# Substitutions in a minibinder for a Magnetococcus UPF0033 domain-containing protein

Target, the UPF0033 domain-containing protein: MTTQFALDHITPDHSVDASNLLCPMPILKAESAMMEVKRGGVLEVRATDRGITKDLPAWSDVNGHQFLGFKEEGNLFIGLVRKG

Starting binder: MKFKDILKLLKEFLEKQGLSEKDQEKFLKSFRKMVKEVLGEDVDEPPGPYLISLFLTIFLVQMRKQHPEVAESPKFERDFKKLVKEIKSQ

Modelled complex:
Amino acid sequence: MTTQFALDHITPDHSVDASNLLCPMPILKAESAMMEVKRGGVLEVRATDRGITKDLPAWSDVNGHQFLGFKEEGNLFIGLVRKG
Amino acid sequence: MKFKDILKLLKEFLEKQGLSEKDQEKFLKSFRKMVKEVLGEDVDEPPGPYLISLFLTIFLVQMRKQHPEVAESPKFERDFKKLVKEIKSQ
């Protein structure tokens, strides 16, 4: 897992706002948004449901993506995933 | 591939990982309940790629939670990658 400092220097190619959505909606939005990302590109997923901390890494594993880590800003979880 | 076919493959996978028949049944019962909550009802129709991805994600999260000693092993990781490829190829 990449450190918070290293994550702050990654500029995502796409960002999806899944704030105020409950499981499984953030993962469904991430799946759809990843279609717009080139291989090697980075998707940012913004969510407020704590379930995302387990769902997004698992989703990345299932789809062959690289989970890079989470940043937290207040109640917001900001996950970064590199498309595999 | 219908959801019941995916469940059959998941049960075979759990057996391959060495879970007892009792643990397999208990796990699959809870898994089916979670999937039903997502879909709201009957799963006779074949799920699309998005739902398959979601179901496999739920499966993996729950395996890591309920049986971490199994789910965190290199054997599980290799076998699970093969299972995912098999399911998605249909």

All structures here, and all verdicts on whether binding rises, falls or holds, are computed rather than measured.

## S to D at position 53, T to V at position 57

Is this variant worse at binding than the running best, initially the starting binder? Yes, it is predicted to be far worse, with no reliable placement on the target. In binder helix 3, S53 hydrogen-bonds to target E31 and N63, while T57 rests against target D55, A58 and W59. Aspartate may repel E31, and valine lacks threonine's hydroxyl, but their effects cannot be separated.

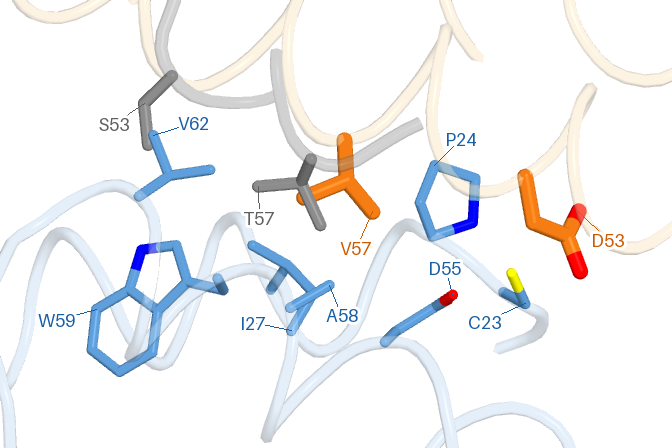
S to D at position 53 and T to V at position 57 near target D55, A58 and W59, with old side chains gray, new ones orange and target residues blue. These views use one predicted model apiece and draw its polar contacts as dashes; a bond that most other predictions lack is treated as absent in the text.

## L to I at position 54, L to H at position 60

Would you expect these substitutions to help the binder engage the target? No, they should hinder it greatly, leaving the pose uncertain. The two helix 3 leucines touch target P24 and A58, respectively. Isoleucine's different branching or histidine's polarity could spoil these nonpolar contacts.

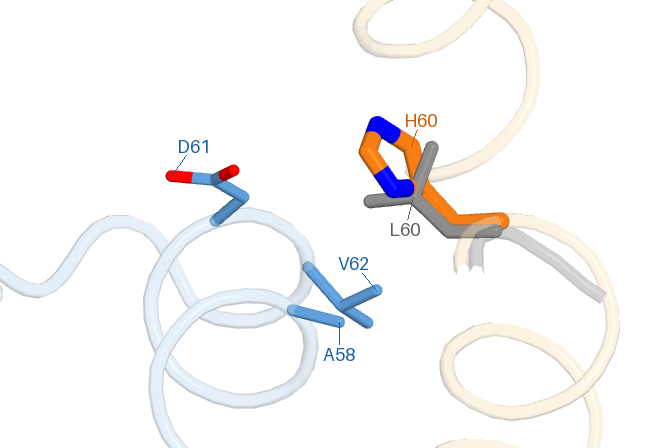
L to H at position 60, overlaid on the earlier pose, near target A58, D61 and V62.

## Y to S at position 50, L to F at position 56, R to M at position 64

Does this variant retain, exceed or fall short of the running best's binding? It is predicted to fall far short, without a dependable pose. In helix 3, Y50 covers target E31, S32 and M35, L56 meets target V62, and R64 forms a salt bridge with target D61. Losing the ring, enlarging the leucine or removing the charge could each contribute.

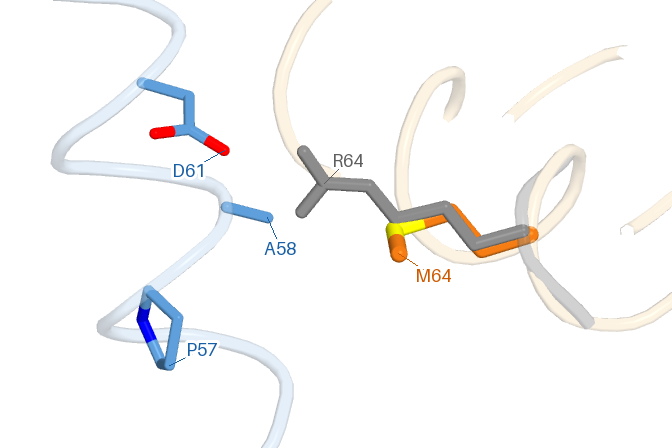
R to M at position 64, overlaid on the earlier pose, near target P57, A58 and D61.

## L to V at position 60

Does the V60 variant bind worse than the running best? Yes, far worse in the prediction, which finds no trustworthy arrangement. Valine is still hydrophobic but shorter, suggesting that L60 needs its reach to pack against target A58.

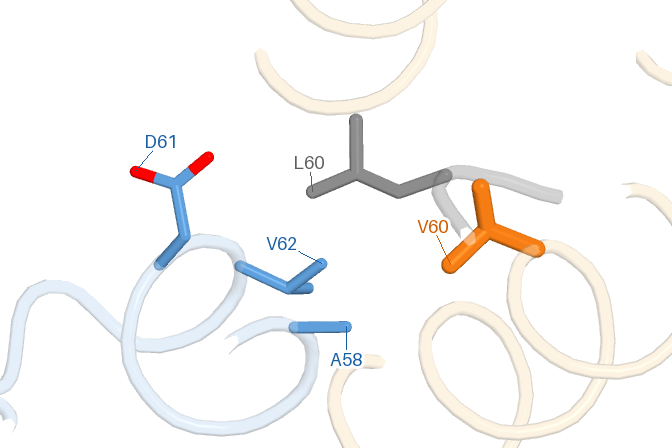
L to V at position 60 near target A58, D61 and V62.

## V to A at position 61, R to Q at position 64

Should this pair help engagement? No, a large loss is expected, and the pose becomes doubtful. In helix 3, V61 lies against target K54 and R64 pairs with target D61. Alanine offers less surface, and neutral glutamine cannot form a salt bridge, so either may be responsible.

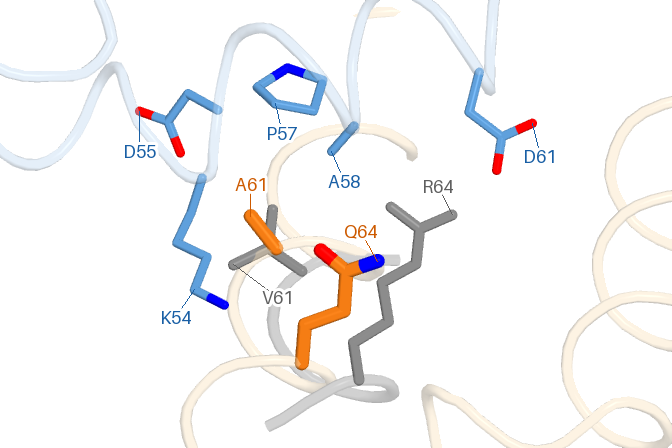
V to A at position 61 and R to Q at position 64 near target K54, A58 and D61.

## K to E at position 16, V to A at position 38

Does this variant match, surpass or trail the running best? It surpasses it in predicted binding, and both substitutions carry forward. Position 16, in helix 1, has no lasting target contact either way. In helix 2, A38 touches target P24 as valine did, and elsewhere binder K88 gains a hydrogen bond to the backbone of target V62. A small side chain seems sufficient beside P24, though neither substitution can be credited alone.

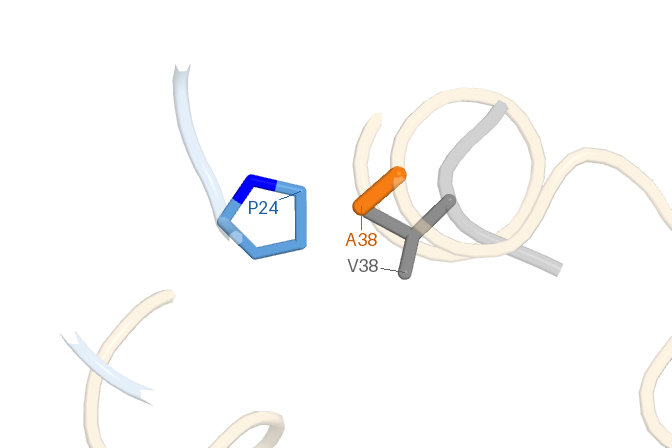
V to A at position 38 beside target P24.

## L to M at position 54, T to K at position 57

Is this variant a weaker binder than the running best? Yes, it is modelled as far weaker, with no credible pose. Binder L54 touches target P24, and T57 sits against target A58 and W59. A long, charged lysine may fit poorly in threonine's place, although the flexible methionine could also matter.

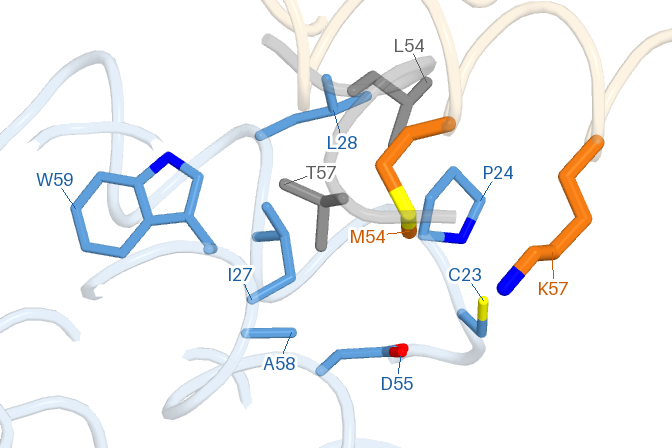
L to M at position 54 and T to K at position 57 near target P24, A58 and W59.

## L to A at position 60

Would alanine here help the binder engage? No, it should hinder engagement severely, and no reliable complex emerges. As with valine, shortening L60 probably leaves a gap over target A58.

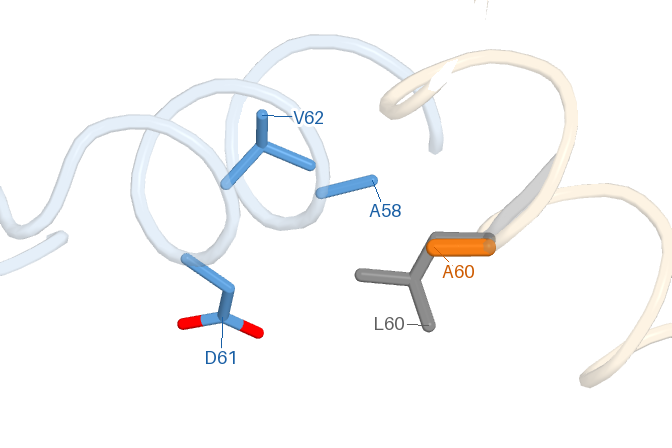
L to A at position 60, overlaid on the earlier pose, near target A58, D61 and V62.

## L to Q at position 56, F to N at position 80

Is the running best's binding retained, exceeded or reduced? It is predicted to drop sharply, with the binder's placement unresolved. L56 in helix 3 and F80 in helix 5 both press on target V62. Two polar amides likely make a poor cover for that hydrophobic side chain.

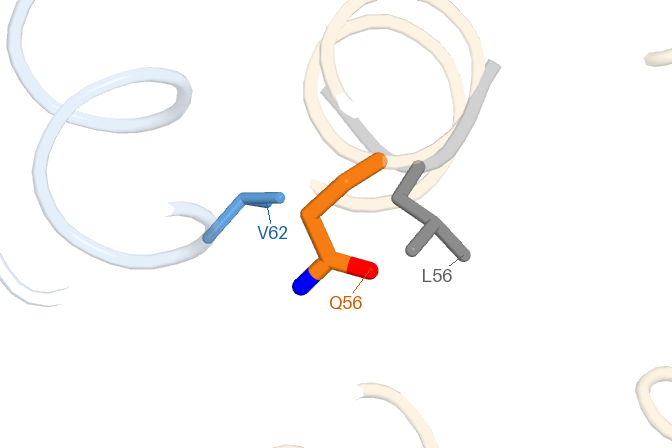
L to Q at position 56, overlaid on the earlier pose, beside target V62.

## Y to S at position 50, L to F at position 56, L to I at position 60

Is this variant worse at binding? Yes, it is computed to be far worse than the running best, and its pose is uncertain. The original side chains meet target E31, S32 and M35 (Y50), V62 (L56) and A58 (L60). S50 and F56 also fare badly together in an earlier variant, so the loss cannot be pinned on isoleucine.

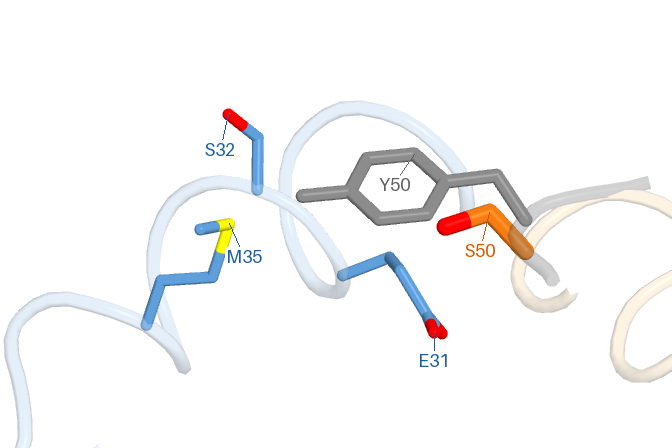
Y to S at position 50, overlaid on the earlier pose, near target E31, S32 and M35.

## V to A at position 84

Would you expect A84 to help engagement? No, it should hinder it. V84 in helix 5 packs against target V62, whereas alanine makes no persistent contact, presumably because it is too short.

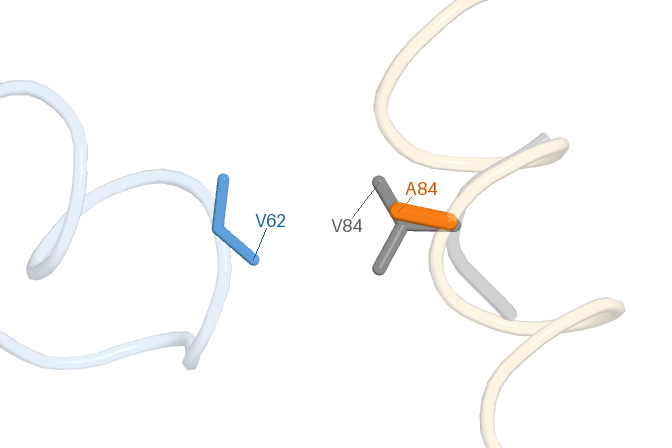
V to A at position 84 beside target V62.

## E to K at position 77

Does the K77 variant retain, exceed or fall short of the running best's binding? It is predicted to exceed it by a wide margin and becomes the running best. Neither side chain at this helix 5 position steadily touches the target, so contacts do not explain the gain. The charge reversal might act through longer-range electrostatics or the binder's own fold.

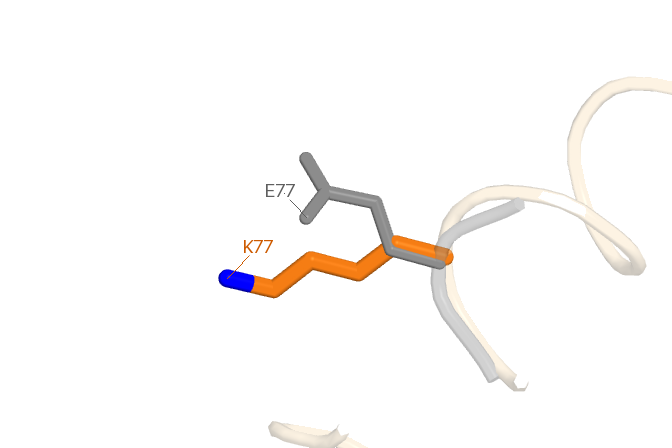
E to K at position 77, with no target residue close enough to show.

## V to A at position 61, K to R at position 88

Does this variant bind worse than the running best? Yes, far worse by prediction. Where V61 packs against target K54, alanine only grazes K54, D55 and A58. In helix 5, R88 keeps lysine's hydrogen bond to target N63 and also bonds to the V62 backbone, but binder V84 loses its hold on V62. The looser packing may outweigh the hydrogen bonding.

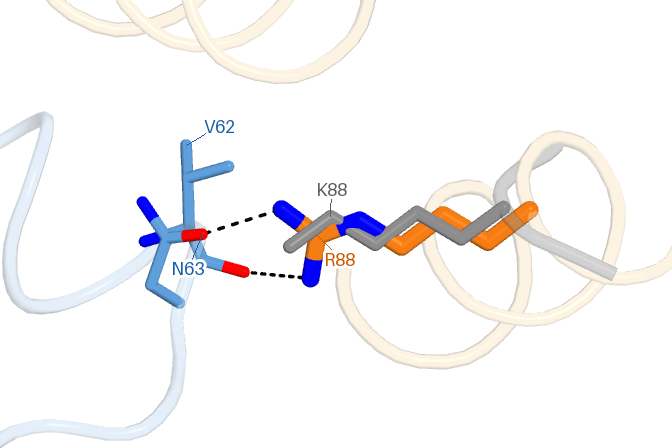
K to R at position 88 near target V62 and N63.

## L to M at position 9, F to Y at position 31, Y to M at position 50

Should these substitutions help the binder engage? Yes, they should, and all three carry forward. Binder positions 9 (helix 1) and 31 (helix 2) have no steady target contact before or after. M50 keeps tyrosine's contacts with target E31 and S32 but trades M35 for L28, which binder L54 now also touches. Hydrophobic packing around L28 is a plausible reason, though no substitution is isolated.

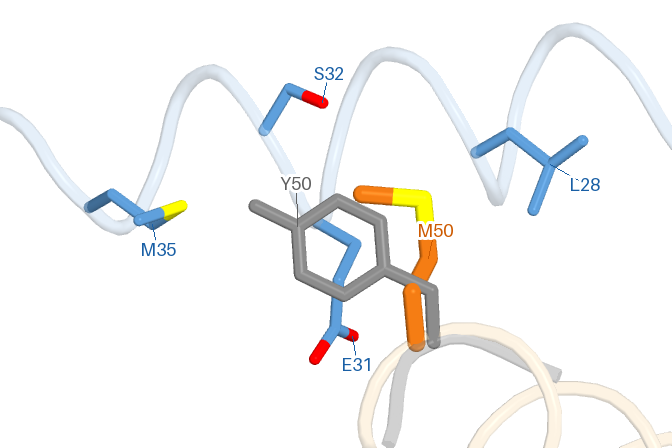
Y to M at position 50 near target L28, E31, S32 and M35.

## K to S at position 2

Does the S2 variant match, surpass or trail the running best? It roughly matches it in predicted binding and is not kept. This loop position makes no lasting target contact in either form. Binder L54 loses its contact with target L28, which suggests that contact is not decisive.

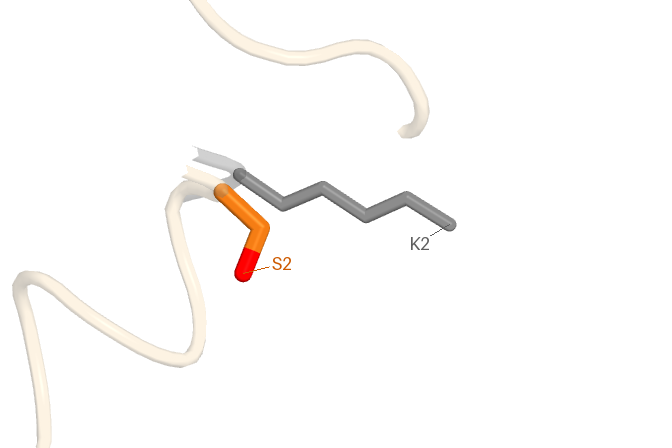
K to S at position 2, with no target residue close enough to show.

## K to R at position 8, I to M at position 58, V to I at position 84

Is this variant a weaker binder? No, it is predicted to be comparable, and the running best stands. Binder positions 8 (helix 1) and 58 (helix 3) stay without steady target contacts. V84 now only brushes target V62, and the larger isoleucine packs against it without evident benefit.

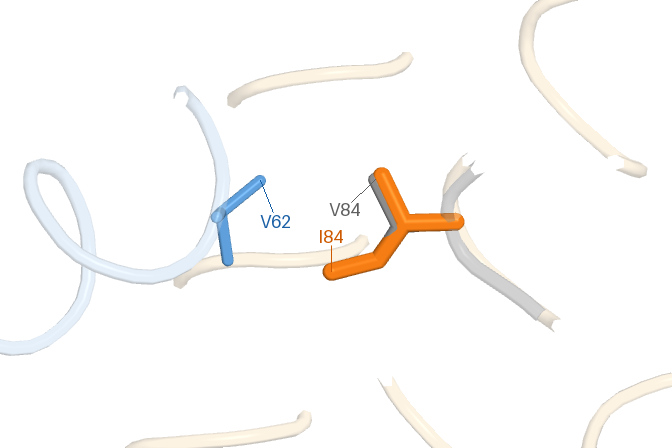
V to I at position 84 beside target V62.

## P to A at position 74

Would A74 help engagement? No, predicted engagement seems unaffected, so proline stays. Neither residue at this helix 5 position holds a target contact.

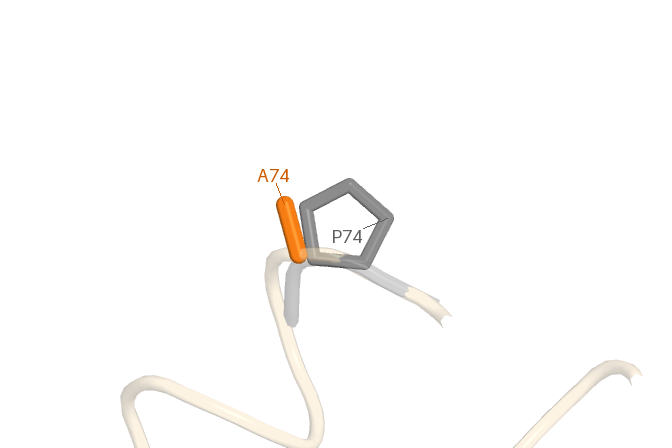
P to A at position 74, with no target residue close enough to show.

## K to D at position 36, P to L at position 47, I to M at position 58

Is binding retained, exceeded or reduced? It is modelled as retained, and the running best is unchanged. These binder positions, in helix 2, a loop and helix 3, lack stable target contacts before and after, which may explain their tolerance.

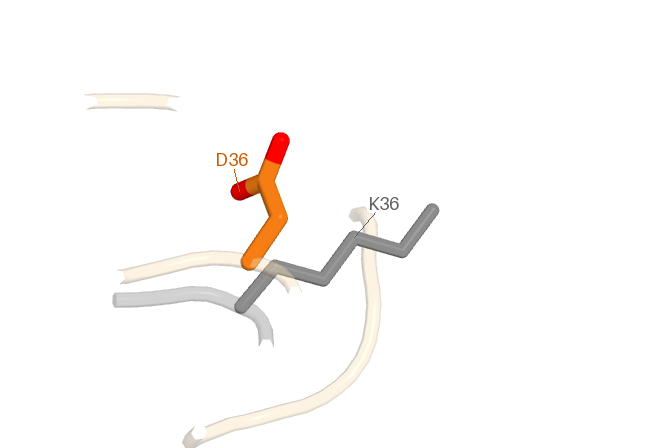
K to D at position 36, with no target residue close enough to show.

## S to L at position 53, V to K at position 61, R to K at position 64

Is this variant worse at binding than the running best? Yes, it is predicted to be far worse, with no convincing pose. Leucine cannot make S53's hydrogen bonds to target E31 and N63, and K61 would put a positive charge beside target K54. K64 keeps arginine's charge but may reach target D61 less well. Any of these could contribute.

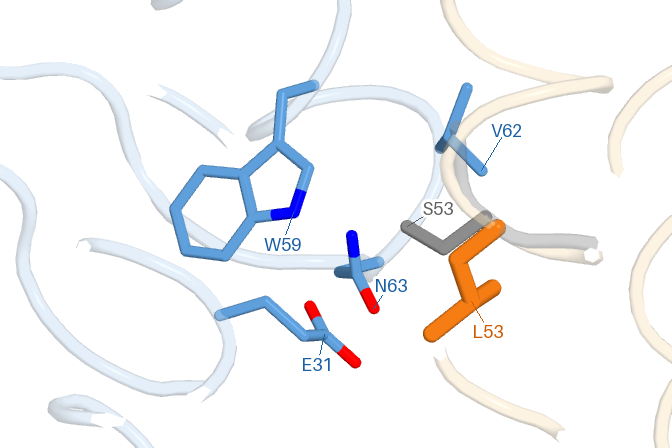
S to L at position 53 near target E31, W59, V62 and N63.

## What the target wants from a binder

The best design overall carries M9, E16, Y31, A38, M50 and K77. It has a confidently modelled interface and is predicted to bind far better than the starting binder.

Final binder: MKFKDILKMLKEFLEEQGLSEKDQEKFLKSYRKMVKEALGEDVDEPPGPMLISLFLTIFLVQMRKQHPEVAESPKFKRDFKKLVKEIKSQ

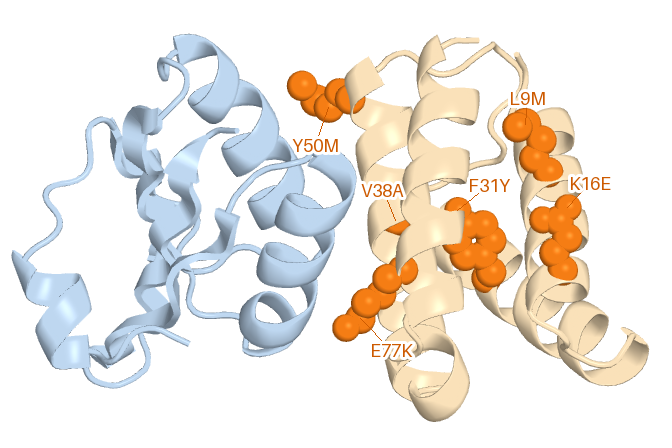
The final complex, with the target pale blue, the binder pale orange and side chains that differ from the start as orange spheres.

The predictions favor leaving most of helix 3's binding face intact. The clearest requirement is leucine at position 60, over target A58, where valine and alanine are each very costly. Evidence from combined substitutions also supports hydrophobic L54 against target P24 and L28, compact T57 against A58 and W59, and V61 against K54. Binder L56 and F80 cover target V62, with valine or isoleucine preferable to alanine at position 84.

The favored polar anchors are a small S53 hydrogen-bonding to target E31 and N63, positive R64 paired with D61, and K88 bonding to N63 and the V62 backbone. The best design also has a small A38 at target P24 and a flexible M50 against L28, E31 and S32. Lysine is strongly favored over glutamate at position 77, despite making no steady contact.

The predictions argue against shortening the hydrophobic side chains over target A58 and V62 and, less conclusively, against putting polar or charged groups in the packed center or removing the hydrogen bonds and salt bridge around it.